# Nanobody replacements at a plant profilin interface

Target, a profilin from rosids: MSWQTYVDDHLMCDIDGHHLTSAAIVGHDGSVWAQSSNFPQFKPEEIAAIMKDFEEPGSLAPTGLHLGGTKYMVIQGEPGAVIRGKKGSGGVTVKKTGQALIFGIYDEPLTPGQCNMIVERLGDYLIDQGL

Starting binder, a nanobody (VHH): EVQLVESGGRLVRTGGSLRLSCAASGDLRGIMVIGWFRQAPGKEREVVAEINDLTGKTWHADFVKGRFTISRDNAKNTVYLQMNSLKPEDTAVYYCAADQLYAGGSSEIHWGQGTQVTVSS

A model of the two together, with the target as the first chain:
């Protein structure tokens, strides 16, 4: 068993017949702890920019959230805790824990609220575990 | 560090029942799955049952087909294996194991010392 189990069983779980498009657990330094097979390849500078917004909320808003070359419009999140992005009918939720970033990418028919719930529940659990 | 201590193994007759206990102590943060494994003489260790820490969901190997039930008492950091309808082929050393996740994407499996279960015909 491994970090991959949280990605496969929790993040990519079935929700009313649907699931996230992709998901990952990534260290604050950009190292991949685990990811779904179709999670986009991202660059270290994309993670650094996300971490900067967690430290200085609002820094991503002028330029958007970039992940794997895809740009998301930053929408209302929770400063220092959650960044949310929107692109067309889909989007991304990024939850910061003490040691990691949890990513969930969704598209319809999955809703933004369902994505937030899945990602943020795991994040809160990891925070409770000191991770 | 994590310490796992099994208890409850003994000699029983075919058709009998036992309950094994695994008490966990130490720094339990990051423990994702706790399970029971067994090893019969001359055989490789095999997974018997597992319980997921986050969801509470259980899994049981086919060869125990509703005879064994894993459960957990969160207040006591203890995992149980209820073993019913025991057969001579269930004779083995039973191990508790816990999979602990670390920051950076690594993990470690912790094993208990084992408890002997012997089922006589």
């Amino acid at each position: 068993m491994s970090w991959q189990t949280y990605v496969d069983d929790h993040l990519m779980c079935d929700i009313d017949g649907h699931h996230l498009t992709s998901a990952a657990i990534v260290g604050h330094d950009g190292s991949v702890w685990a990811q779904s097979s179709n999670f986009p390849q991202f660059k270290p500078e994309e993670i650094a920019a996300i971490m900067k917004d967690f430290e200085e909320p609002g820094s991503l808003a002028p330029t958007g959230l970039h992940l794997g070359g895809t740009k998301y419009m930053v929408i209302q999140g929770e400063p220092g805790a959650v960044i949310r992005g929107k692109k067309g009918s889909g989007g991304v939720t990024v939850k910061k824990t003490g040691q990691a970033l949890i990513f969930g990418i969704y598209d319809e028919p999955l809703t933004p609220g369902q994505c937030n719930m899945i990602v943020e529940r795991l994040g809160d659990y990891l925070i409770d575990q000191g991770l | 560090e994590v310490q796992l201590v099994e208890s409850g193994g003994r000699l029983v007759r075919t058709g009998g029942s036992l309950r094994l206990s695994c008490a966990a102590s130490g720094d339990l943060r990051g423990i994702m799955v706790i399970g029971w494994f067994r090893q019969a003489p001359g055989k490789e260790r095999e997974v018997v049952a597992e319980i997921n820490d986050l969801t509470g969901k259980t899994w049981h190997a086919d060869f125990v087909k509703g005879r064994f039930t894993i459960s957990r008492d969160n207040a006591k950091n203890t995992v149980y294996l209820q073993m019913n309808s025991l057969k001579p082929e269930d004779t083995a050393v039973y191990y508790c194991a816990a999979d602990q996740l670390y920051a950076g994407g690594s993990s470690e499996i912790h094993w208990g010392q084992g408890t002997q279960v012997t089922v006589s015909s």

The site on profilin was largely helical and rich in aromatic side chains. It joined the N-terminal helix, carrying S2, W3, Y6 and H10, to the C-terminal helix, carrying Y125 and Q129. Target strand residue W33 and loop residues M1 and Q99 also took part. In the starting binder, CDR1 met target M1, Y6 and Q129, CDR2 lay against Y6, H10 and Y125, and CDR3 covered the target's N-terminus and reached W33 and Q99.

Residues are numbered sequentially along each chain, without an antibody numbering scheme. All structures and binding effects described here were predicted by a model, and none was measured. Each trial made one replacement in the working design, meaning the best binder up to that point, and was compared with it.

## 1. D53->W

Introducing D53->W into the binder lowered its predicted affinity for the target. In CDR2, D53 had formed a hydrogen bond to target Y125, whereas the tryptophan variant could not be placed reliably on profilin. A carboxylate is a good acceptor for a tyrosine hydroxyl, and the much larger indole offers no equivalent. Loss of that bond, added bulk or both may have been responsible. D53 was kept.

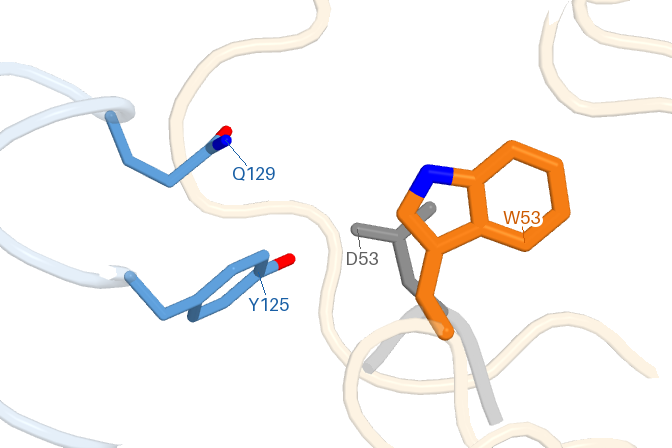
Binder replacement D53->W, with the old side chain in gray, the new one in orange and target residues Y125 and Q129 in blue. Throughout, dashed lines are the polar contacts of just the one model drawn; the description keeps to bonds found in a majority of the models.

## 2. V33->A

Applied to the starting binder, V33->A was predicted to be roughly neutral for binding. This CDR1 valine rested against target M1, and alanine preserved the contact. The extra methyl groups of valine therefore seemed to add little at this part of the site. With no clear gain, the replacement was not carried forward.

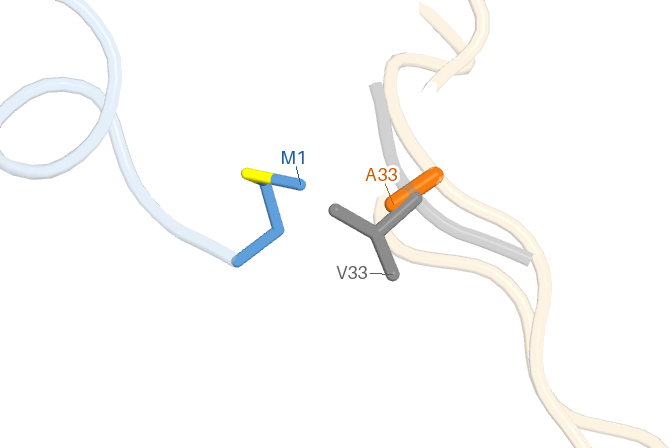
Binder replacement V33->A beside target M1.

## 3. L101->N

With L101->N, the variant about matched the working design in predicted binding. The CDR3 leucine lay against target S2, W3 and Y6. Asparagine still touched S2 and W3, lost Y6 and added a hydrogen bond to the backbone of W3. The two side chains are similar in size, and the new polar interaction plausibly made up for the lost nonpolar contact. L101 stayed in place.

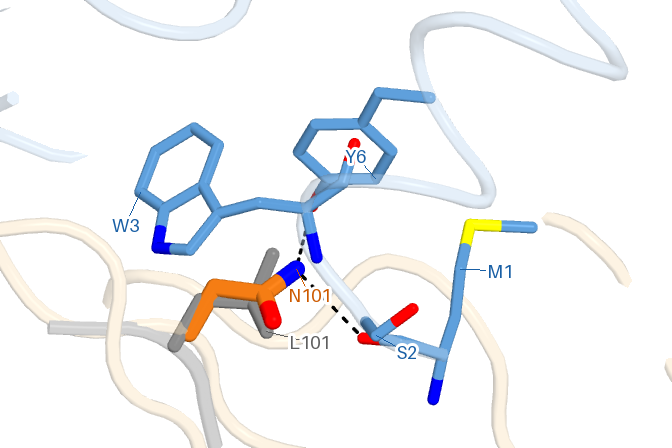
Binder replacement L101->N with target M1, S2, W3 and Y6.

## 4. G105->R

Under G105->R, modelled binding to the target was worse. G105 in CDR3 had only grazed target W3 and W33, and the arginine variant gave no dependable bound arrangement. Glycine can matter even with little contact, because it fits tight spaces and allows backbone turns that other residues resist. Arginine may have crowded the target tryptophans or altered the loop, but the contacts could not settle which. Glycine was retained.

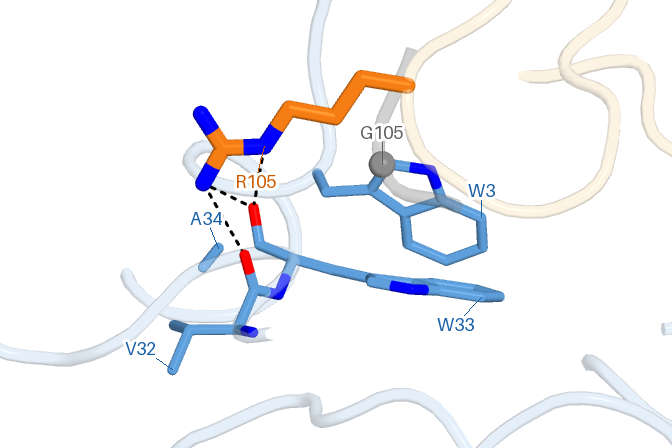
Binder replacement G105->R near target W3, V32, W33 and A34.

## 5. L54->Y

The model suggested that L54->Y left affinity for the target much higher than before. Leucine at this CDR2 position touched target Y6, H10 and Y125. Tyrosine kept H10 and Y125, gave up Y6 and extended to R121 and L122 in the target's C-terminal helix. It also formed hydrogen bonds to R121 and the backbone of L122.

The longer, flat side chain probably filled the space between the helices more fully, although this trial alone could not separate the contribution of the ring from that of its hydroxyl. Y54 entered the working design.

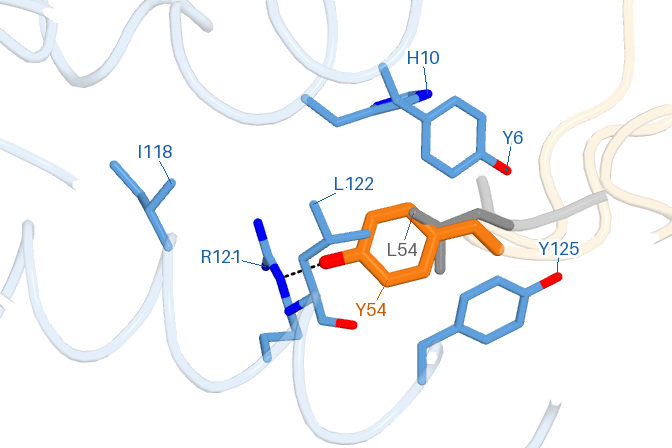
Binder replacement L54->Y among target Y6, H10, I118, R121, L122 and Y125.

## 6. Y54->W

Predicted binding with Y54->W worsened. Tryptophan touched target H10, R121, L122 and Y125, as tyrosine had, and also reached Y6, but the hydrogen bonds to R121 and L122 were gone. Wider contact was thus no guarantee of a better result. The fused rings may have fitted the space less comfortably, and whether the missing bonds mattered was not resolved by this comparison. The working design kept Y54.

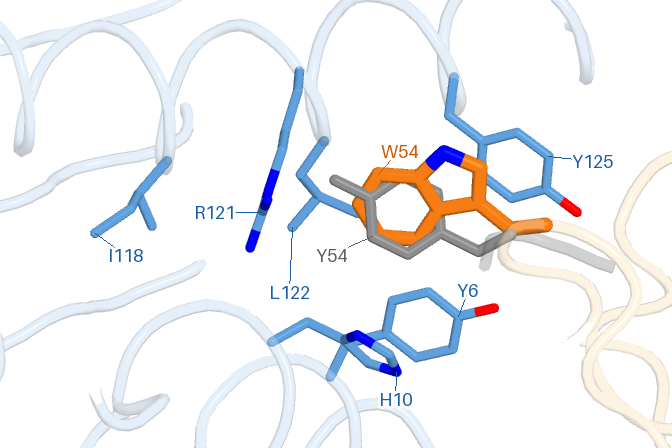
Binder replacement Y54->W among target Y6, H10, I118, R121, L122 and Y125.

## 7. M32->A

Introducing M32->A raised the binder's predicted affinity. In the working design, this CDR1 methionine lay against target Y6 and Y125, whereas alanine only brushed Y6. The contacts alone did not explain the gain. One possibility was that removing a long, flexible side chain eased crowding around Y125, which binder residues D53 and Y54 also engaged. A32 was carried forward together with Y54.

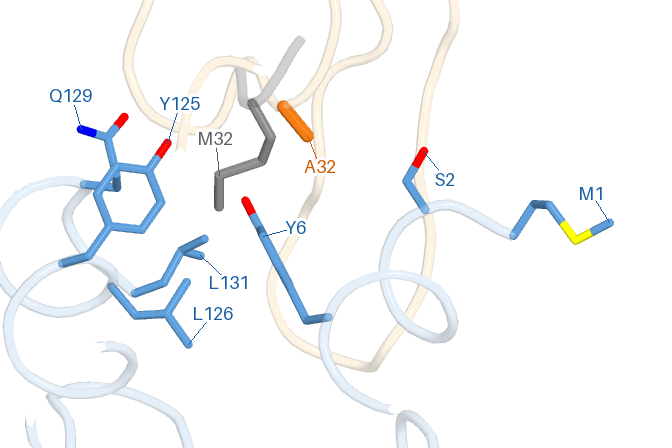
Binder replacement M32->A with target M1, S2, Y6, Y125, L126, Q129 and L131.

## 8. D53->P

Applied to the working design, D53->P was predicted to be highly detrimental to binding. The hydrogen bond from aspartate to target Y125 disappeared, and proline made no consistent contact with profilin. Proline also restricts the backbone, so it may have disturbed the placement of the neighbouring binder residue Y54. Together with trial 1, this pointed to a need for a small hydrogen-bond acceptor here, though neither replacement was a conservative test. D53 remained.

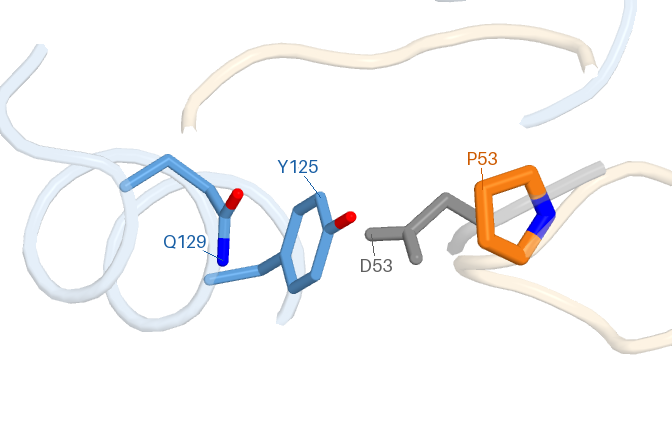
Binder replacement D53->P beside target Y125 and Q129.

## 9. G30->P

When G30->P was tried, the working design remained the better predicted binder. G30 in CDR1 had used its backbone to form a hydrogen bond with target Q129. Proline, which has no backbone amide hydrogen, lost that bond and instead leaned on Q129 and L131.

The changes spread beyond the replaced residue. Binder I31 gained a backbone hydrogen bond to target Y6, binder A32 met target S2, and binder V33 met target T5, while the bond from binder D53 to target Y125 was lost. The interface appeared to have shifted, with the new contacts failing to repay the old ones. G30 was kept.

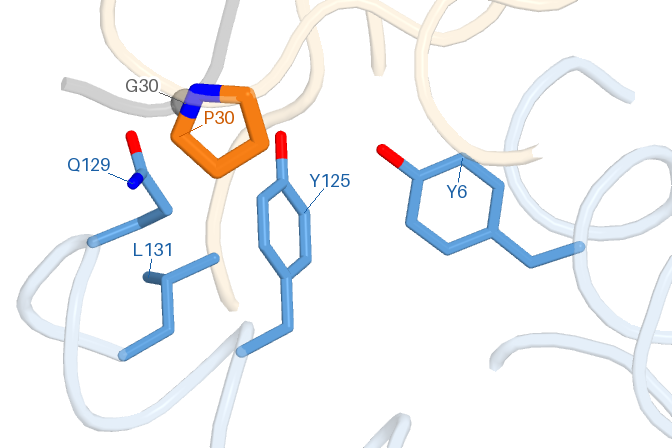
Binder replacement G30->P with target Y6, Y125, Q129 and L131.

## 10. D99->E

Under D99->E, computed binding to the target was better. This CDR3 aspartate had bonded to the backbone of target M1 in the starting complex, but in the working design it made only glancing contact with S2. Glutamate did the same, so the contacts offered no explanation. Its extra methylene may have given the same negative charge more freedom to settle near the target's N-terminus. E99 joined A32 and Y54 in the working design.

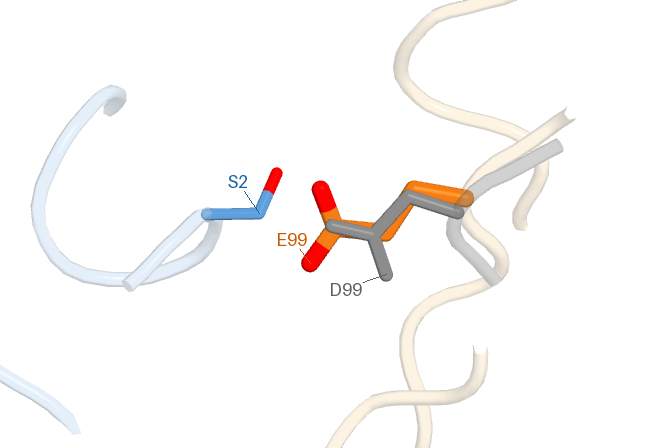
Binder replacement D99->E beside target S2.

## 11. Y54->L

The model suggested that Y54->L, a return to the starting residue, left affinity lower than before. At this stage, tyrosine contacted target Y6, H10, L122 and Y125 and formed a hydrogen bond to the L122 backbone. Leucine reached only Y6 and Y125. The result agreed in direction with trial 5 and implied that the shorter, branched side chain covered too little of this surface, even with A32 and E99 present. Y54 stayed.

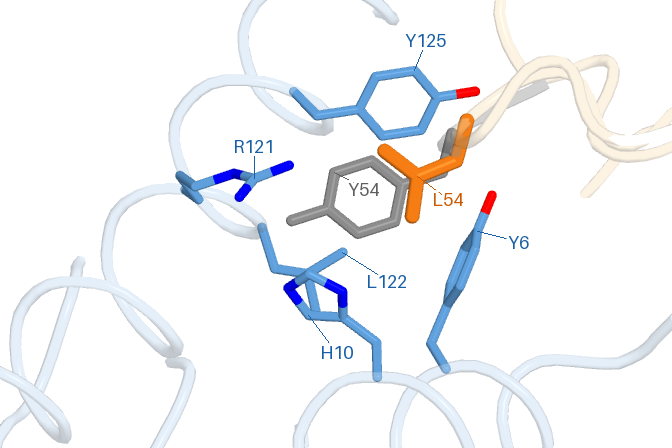
Binder replacement Y54->L among target Y6, H10, R121, L122 and Y125.

## 12. Y54->N

Predicted binding with Y54->N worsened sharply. Where tyrosine had spanned target Y6, H10, L122 and Y125, the asparagine variant yielded no trustworthy model of the complex. Asparagine can form hydrogen bonds, but it has neither the reach nor the broad nonpolar face of a ring. Polarity alone was apparently a poor match for this patch, and the replacement was dropped.

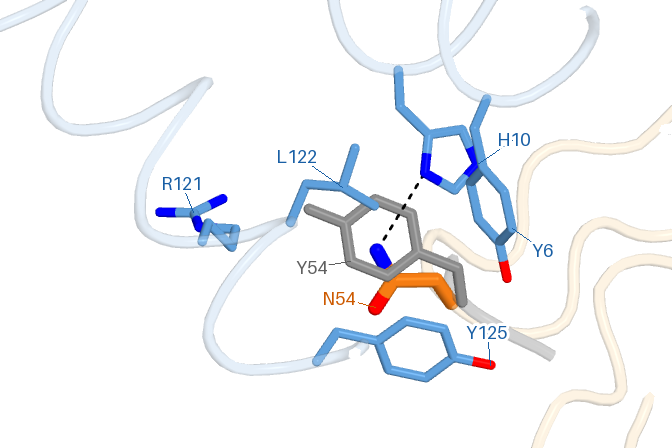
Binder replacement Y54->N among target Y6, H10, R121, L122 and Y125.

## 13. L101->F

Introducing L101->F into the binder greatly lowered its predicted affinity. Leucine had fitted against target S2, W3 and Y6, and with phenylalanine the binder's position became uncertain. Since asparagine had been tolerated here in the starting binder, size or shape was a likelier constraint than polarity. A rigid ring may have been too large to sit against the start of the helix, despite the aromatic target residues nearby. L101 was retained.

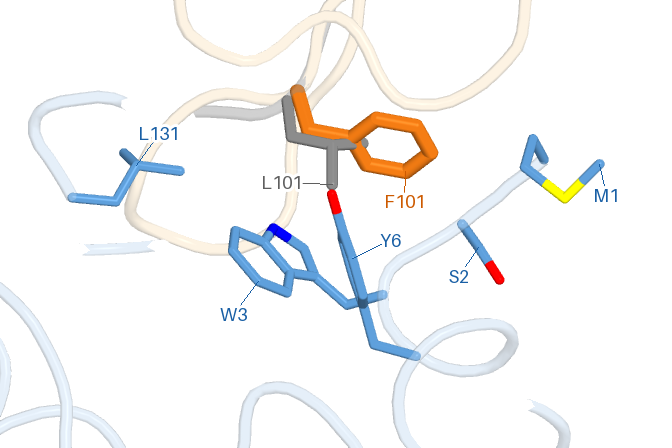
Binder replacement L101->F with target M1, S2, W3, Y6 and L131.

## 14. Y54->F

Applied to the working design, Y54->F was predicted to be beneficial for binding. Removing the hydroxyl cost the hydrogen bond to the backbone of target L122, but phenylalanine kept the contacts with Y6, H10, L122 and Y125 and added R121.

This comparison suggested that the ring had supplied most of the gain in trial 5, and that tryptophan had suffered more from its shape than from missing hydrogen bonds. A hydroxyl must shed water to enter an interface, and the bond it makes there does not always repay that cost. F54 was carried forward.

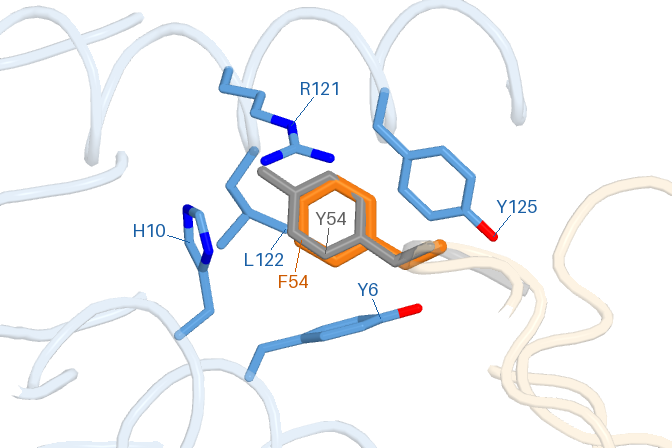
Binder replacement Y54->F among target Y6, H10, R121, L122 and Y125.

## 15. F54->Q

When F54->Q was tried, the working design remained by far the better predicted binder. Phenylalanine had lain against target Y6, H10, R121, L122 and Y125, while no reliable placement emerged for the glutamine variant. Glutamine is longer than asparagine, yet it too fared badly, which suggested that a flexible polar amide could not stand in for a flat hydrophobic ring. F54 was kept.

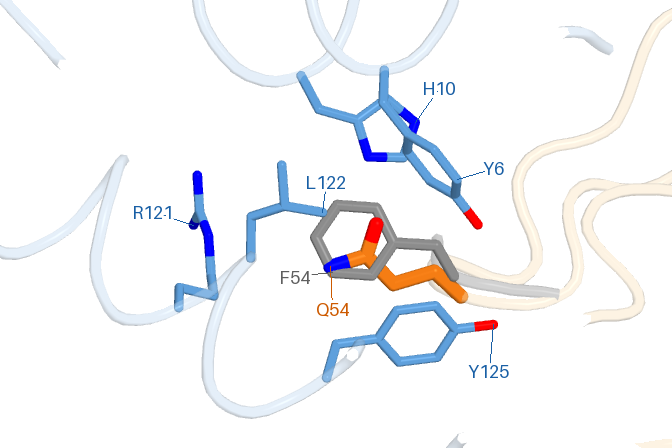
Binder replacement F54->Q among target Y6, H10, R121, L122 and Y125.

## The resulting design

The best design overall combined M32->A, L54->F and D99->E. It was predicted to bind far better than the starting nanobody, and its interface was modelled with confidence.

Final binder: EVQLVESGGRLVRTGGSLRLSCAASGDLRGIAVIGWFRQAPGKEREVVAEINDFTGKTWHADFVKGRFTISRDNAKNTVYLQMNSLKPEDTAVYYCAAEQLYAGGSSEIHWGQGTQVTVSS

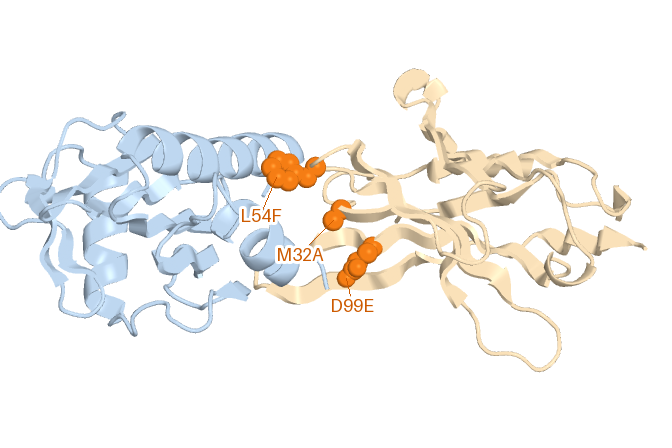
The whole final complex, with profilin in pale blue, the binder in pale orange and the changed side chains A32, F54 and E99 as orange spheres.

## What this profilin wanted from a binder

The predictions favored a single aromatic ring at binder position 54, bridging target Y6 and H10 on one helix and R121, L122 and Y125 on the other. Phenylalanine did best, followed by tyrosine. Beside it they favored D53, which bonded to and rested against target Y125.

In CDR1, the preferred design had R29 against target Q129, a backbone hydrogen bond from G30 to the same residue, and a small side chain at position 32. Valine and alanine served about equally at position 33. In CDR3, glutamate was favored at position 99, where it bonded to target S2 in the final model, and position 101 accepted the medium-sized leucine or asparagine. The backbones of binder Y102 and S106 bonded to target W3, and binder A103 met target W33 and Q99, although these positions, like R29, were never varied.

The predictions argued most strongly against polar amides at binder position 54, proline at 53 and phenylalanine at 101. They also disfavored leucine or tryptophan at 54, tryptophan at 53, proline at 30 and arginine at 105. Among the positions tested, they rewarded an added ring only at 54, and favored keeping the glycines at 30 and 105 and compact side chains at 32, 53 and 101.